Substitutions in a minibinder against Candida albicans ribosomal protein uL24

Target, large ribosomal subunit protein uL24: MAKISQDVSSSRSKARKAYFTASSVERRVLLSAPLSKELRQQYNVKSLPIRQNDEVLVVRGSKKGSEGKVNSVYRLKFAIQVDKLQKEKSNGASVPINIHPSKVVITKLHLDKDRKALIQRKGGKAE

Starting binder, 79 residues: DEEDEFFERLARLYRRIFGGPIREEGEDIMEEMPEVLGESVDEIEAAAEEGVDSEEFILRVLRRALRRLRARIRRARQQ

The predicted pose of the binder on its target:
Amino acid sequence: MAKISQDVSSSRSKARKAYFTASSVERRVLLSAPLSKELRQQYNVKSLPIRQNDEVLVVRGSKKGSEGKVNSVYRLKFAIQVDKLQKEKSNGASVPINIHPSKVVITKLHLDKDRKALIQRKGGKAE
Amino acid sequence: DEEDEFFERLARLYRRIFGGPIREEGEDIMEEMPEVLGESVDEIEAAAEEGVDSEEFILRVLRRALRRLRARIRRARQQ
């Protein structure tokens, strides 16, 4: 037995329960973006799952340097669309571009009750 | 259309590679994931603009990212 996991049945049971509840955790982590330096100091957290109406700065890719408000969050694609960031299709139509949250930095948070609770759960300040 | 299908395929591959690690590590992984994933996603999307978008290529990039992610989590745990 060179490289086989041999976790016992209790480990399998725990993993199976986590699987049923973890799809939202997976999306939350894969939809997370880093906070700006100012926000990290203000809220004492380094990253958060991105939300509609957050303001972001694109720091990677061809749109690097662009800022805007998040119009849409596509949880199934792990992509966001930022206001006024568009591309032209081969037929000339303008469509929003899909940006992965890891390619942006959150510069202003849209706060609601759920978001404040998340910040506090991570040990930060929800001011 | 083809762009939507590409991003949906990427989403499935992200979950295939990172789903287990995320379930095991929970919120601890959130601090490390953006740095590791940002470079890898940029590489994948840049290659796709050049016409390189095979599943084999994408999985190779993501597996490399997973190894980096696991190393970062081990270091973070041990301080």

The binder met the target through its first two helices. Helix 1 ran from target Lys77, Phe78 and Asn98 toward Glu26, Val29 and Leu30. Helix 2 covered target Val29, Ser32, Pro34 and the Lys46 to Pro49 segment, and reached Arg60, His100, Ser102 and Lys103. All structures and outcomes were computed rather than measured, with effects on binding inferred by scoring the interfaces of modelled complexes. Each variant was made from, and compared with, the best design so far, called the reference.

1. F7W ranked higher than the starting design and became the reference. In helix 1, Phe7 had rested against target Asn98, whereas Trp7 also reached Ala79, Ile99 and His100. The larger ring probably covered this patch more fully, outweighing a lost salt bridge between binder Asp1 and target Lys89.

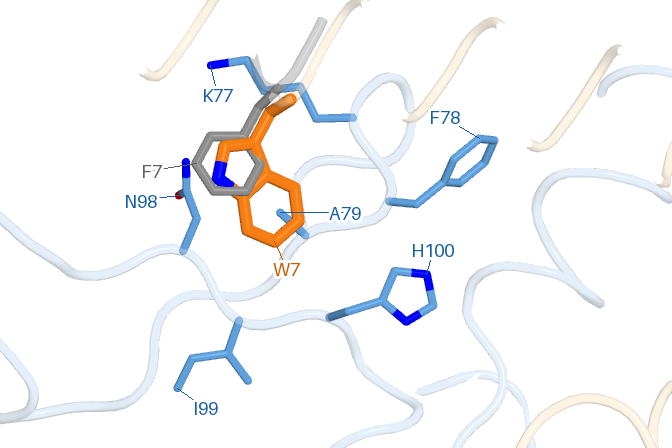
F7W beside target Ala79, Asn98, Ile99 and His100, with the old side chain gray, the new one orange and target residues blue. Each close-up shows one of several predicted models, with close polar atoms joined by dashes; the text goes by what most predictions agree on, which may be fewer bonds.

2. R16E+E31D was far inferior by the score and was discarded. Arg16 in helix 1 had made no steady target contact, while Glu31 in helix 2 had engaged target Lys46 and Lys122. The variant could not be placed reliably on the target, so its contacts could not show which substitution was responsible.

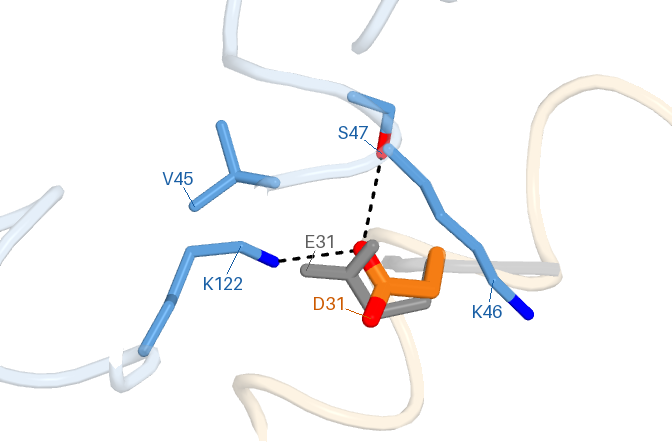
E31D beside target Lys46, Ser47 and Lys122.

3. I29V+E31D was predicted to stabilize the complex and was carried forward. Binder Val29, like the isoleucine, lay against target Val29. Asp31 kept the salt bridge to target Lys122 and exchanged a hydrogen bond to the Lys46 backbone for bonds to the backbone and side chain of Ser47. The shorter acid appeared to fit this segment well, which cast suspicion on R16E in variant 2.

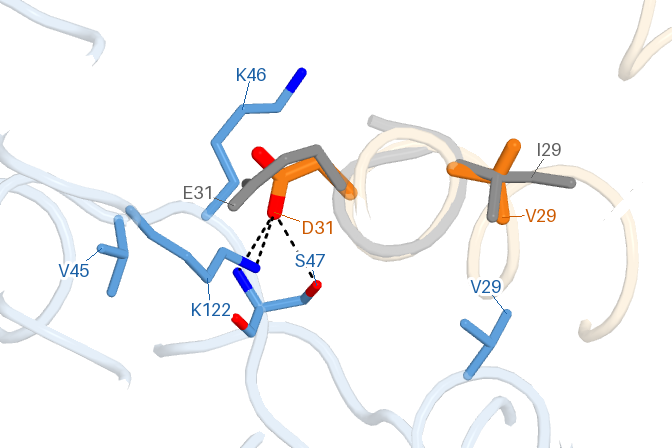
I29V+E31D beside target Val29, Lys46, Ser47 and Lys122.

4. W7N+Y14Q was expected to be a much weaker binder and was dropped. Asn7 only grazed target Lys77 and Asn98. Gln14 formed a hydrogen bond with target His100 but gave up the tyrosine's packing against Leu30, Phe78 and His100. Smaller amides apparently could not replace the broad aromatic surfaces, although their separate costs were not resolved.

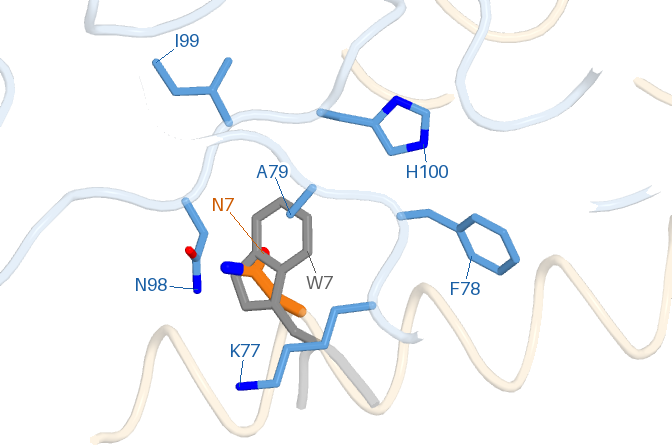
W7N beside target Lys77, Ala79, Asn98 and Ile99.

5. W7F+R23E ranked about level with the reference, which was retained. Phe7 touched target Lys77, Ala79 and Asn98 but did not reach Ile99 or His100. At binder position 23, a salt bridge with target Glu26 gave way to neighbouring negative charges. The contacts did not explain why these apparent losses cost so little.

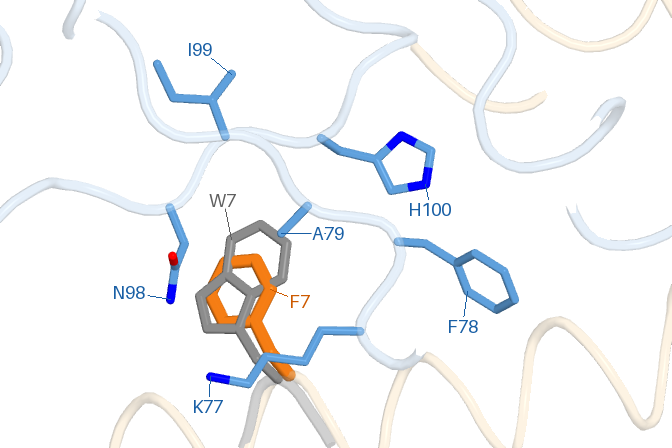
W7F beside target Lys77, Ala79, Asn98 and His100.

6. W7F+G19A was predicted to be harmful and was not kept. Phe7 covered only target Lys77 and Asn98, while Ala19 in helix 1 pressed against target Glu26, which the glycine had scarcely reached. Either the smaller ring or the added methyl group could have contributed.

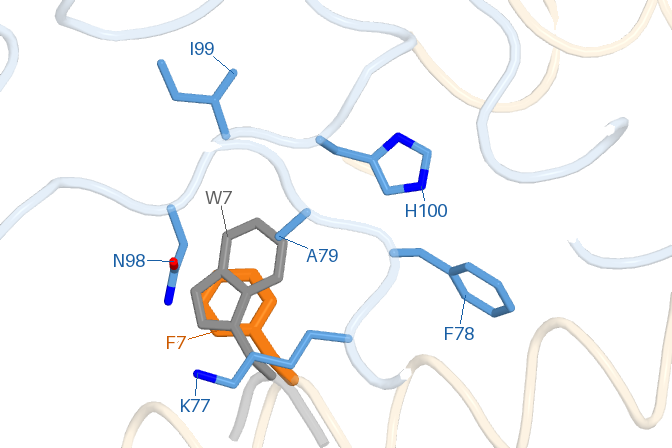
W7F beside target Lys77, Phe78 and Asn98.

7. V29D was predicted to destabilize the complex greatly and was rejected. Binder Val29 had made a nonpolar contact with target Val29, whereas Asp29 found no steady partner. Neighbouring binder Met30 also lost contact with target Arg28 and Leu48, along with its backbone hydrogen bond to Ser47. A charge at this hydrophobic spot probably unsettled the adjoining part of helix 2.

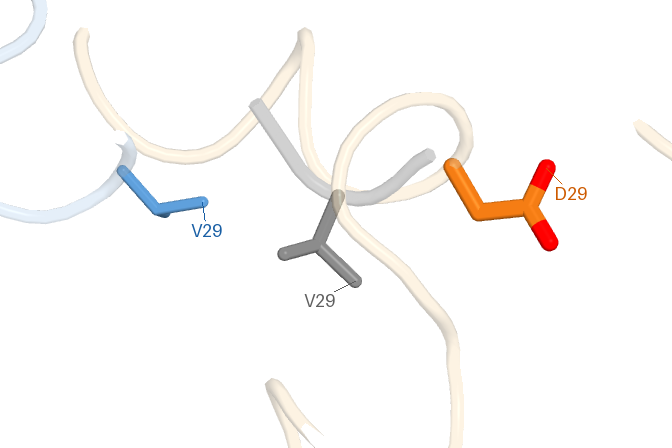
V29D beside target Val29.

8. W7F+M30E ranked lower, leaving the reference unchanged. Glu30 formed salt bridges with target Arg28 and Lys122 and a hydrogen bond with Ser32, but lacked the methionine's packing against Leu48 and Pro49. Binder Glu27 lost its bridges to target Arg28 and Arg121, so the new ion pairs may merely have displaced old ones. Phe7 again covered less of the target than tryptophan, leaving the cause unresolved.

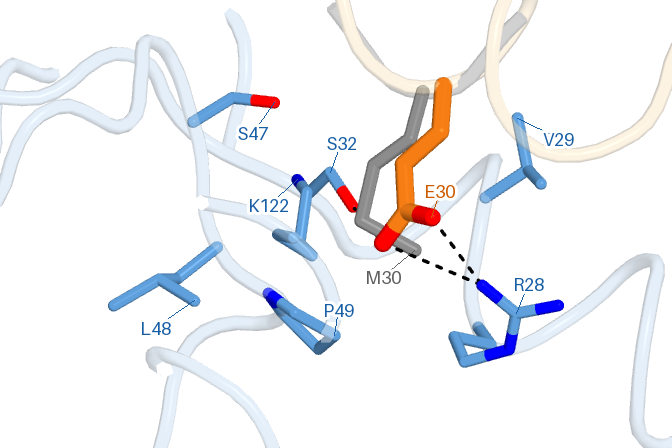
M30E beside target Arg28, Ser32, Pro49 and Lys122.

9. R23E+V29L was slightly superior by the score and became the reference. Glu23 gave up the arginine's contacts with target Ala22 and Glu26, and binder Leu29 only brushed target Val29. These contacts did not account for the small gain, but they suggested that the salt bridge from position 23 was dispensable.

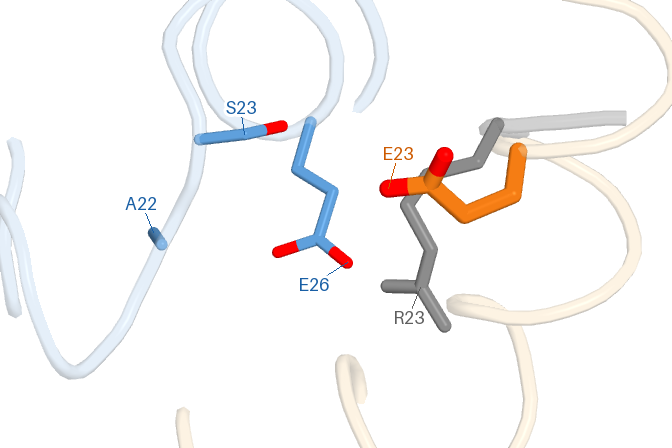
R23E beside target Ala22, Ser23 and Glu26.

10. G38A was predicted to be slightly helpful and was adopted. Gly38 in helix 2 had made only glancing contact with target Arg60, Ser102 and Lys103, while alanine settled against Arg60 and Ser102. Binder Pro34 also gained contact with target Ser102. The methyl group plausibly filled a small gap, and alanine's greater helix propensity may have helped.

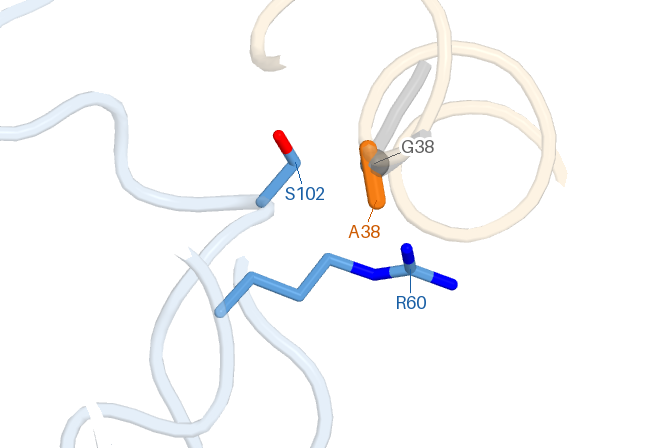
G38A beside target Arg60 and Ser102.

11. M30I was predicted to be harmless but offered no clear gain, so the reference stood. Ile30 preserved the methionine's contacts with target Val29, Pro49 and Leu118, and traded Arg28 for Ser47 and Leu48. This largely nonpolar site seemed to accept either aliphatic side chain.

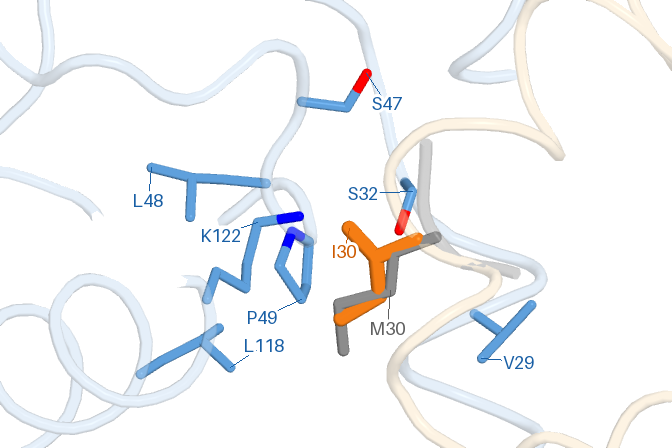
M30I beside target Val29, Leu48, Pro49 and Leu118.

12. M30F+D31E ranked far lower and was discarded. Phe30 retained target Val29 but lost Arg28, Pro49 and Leu118, suggesting a poor fit for the rigid ring. Glu31 kept the bridge to target Lys122, but its side chain bonded to the backbone of Lys46 instead of Ser47. Either substitution could have caused the decline.

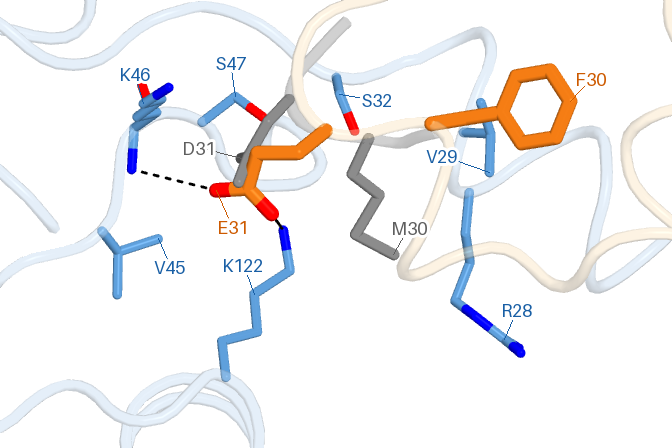
M30F+D31E beside target Val29, Lys46, Ser47 and Lys122.

13. D31E alone was expected to give a much weaker binder and was rejected. Glu31 still paired with target Lys122, but its hydrogen bond moved from the Ser47 backbone to that of Lys46, and binder Met30 lost target Leu118. With charge unchanged, the extra methylene group was the likely problem. This supported a role for aspartate in variant 3 and meant that variant 12 could not be blamed specifically on phenylalanine.

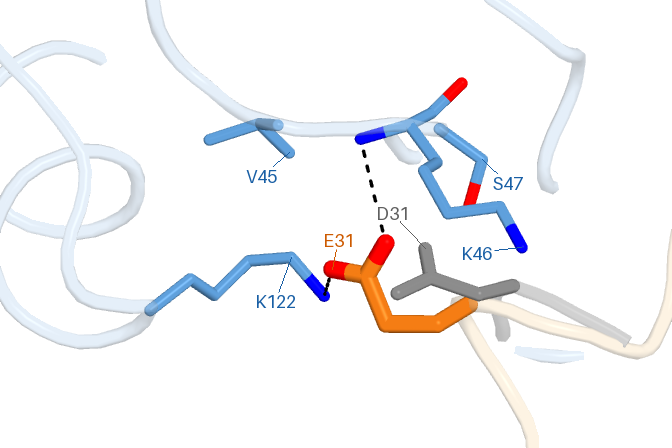
D31E beside target Lys46, Ser47 and Lys122.

14. E3S left the ranking essentially unchanged and was not adopted. Glu3, near the start of helix 1, had formed a salt bridge with target Lys87, whereas Ser3 only skimmed target Asn98. That peripheral ion pair probably contributed little, as is common where water competes for the charges.

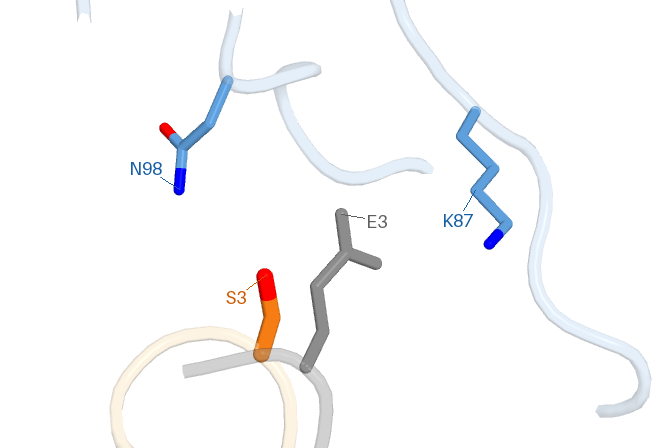
E3S beside target Lys87 and Asn98.

15. E23R+M30I was predicted to stabilize the complex slightly and became the reference. Ile30 again lay against target Val29, Ser47, Leu48, Pro49 and Leu118, while neither residue at position 23 contacted the target steadily. Because M30I alone had been neutral, the gain may have come from the restored arginine or from the combination, but the contacts did not reveal how.

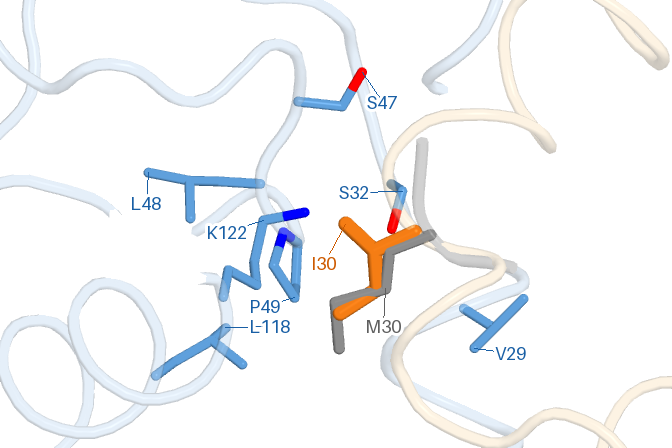
M30I beside target Val29, Ser47, Leu48 and Pro49.

16. P34T was predicted to be very harmful and was dropped. Binder Pro34 in helix 2 had nestled against target Ser32, Ala33, Pro34 and Ser102, and with threonine no dependable binding arrangement emerged. The proline ring may have supplied both a close fit and a local backbone shape that threonine could not reproduce.

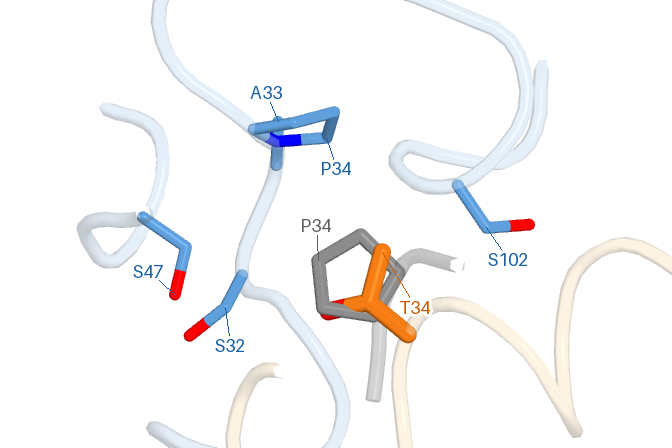
P34T beside target Ser32, Ala33, Pro34 and Ser102.

17. A11G+E50A was greatly inferior by the score and was not kept. Ala11 in helix 1 had sat against target Lys77 and Phe78, whereas glycine hardly reached Phe78. Binder Trp7 and Tyr14 also lost contact with target Ile99 and His100, respectively. Position 50 in helix 2 had no steady target contact in either form. A lost methyl group and a more flexible helix 1 were therefore the likelier explanation, although A11G was not tested alone.

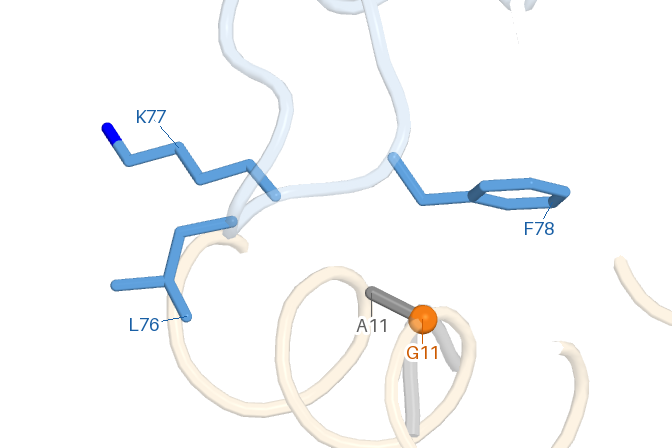
A11G beside target Leu76, Lys77 and Phe78.

The best design overall was variant 15, which differed from the start by F7W+I29L+M30I+E31D+G38A. It ranked far higher than the starting design, and its interface was predicted with confidence.

Final binder: DEEDEFWERLARLYRRIFGGPIREEGEDLIDEMPEVLAESVDEIEAAAEEGVDSEEFILRVLRRALRRLRARIRRARQQ

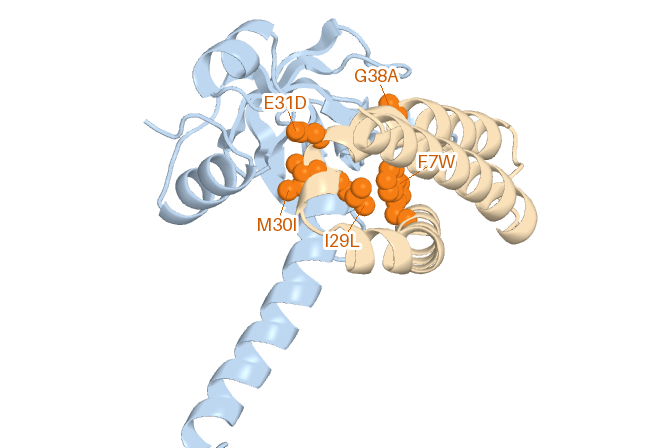
The final complex, with the target pale blue, the binder pale orange and side chains that differ from the start shown as orange spheres.

On binder helix 1, the predictions favored broad, close packing: tryptophan at position 7 against target Ala79, Asn98 and Ile99, alanine at 11 against Lys77 and Phe78, and tyrosine at 14 against Leu30, Phe78 and His100. The evidence for positions 11 and 14 came only from paired substitutions.

On helix 2, they favored an aliphatic residue at 29 against target Val29, and methionine or isoleucine at 30 against target Pro49 and Leu118. Aspartate was preferred at 31, where it reached both the target's Ser47 backbone and Lys122. Proline suited position 34, against the target's Ser32 to Pro34 strand, and alanine had a slight edge over glycine at 38, beside target Arg60 and Ser102.

The predictions argued most clearly against aspartate at binder position 29, glutamate at 31 and threonine at 34. Less directly, they disfavored small amides at 7 and 14, glycine at 11 and glutamate at 16. Salt bridges from positions 3 and 23 appeared expendable. Although the site was rich in lysine and arginine, the modelled complexes favored close nonpolar packing and a precisely placed aspartate over added negative charge.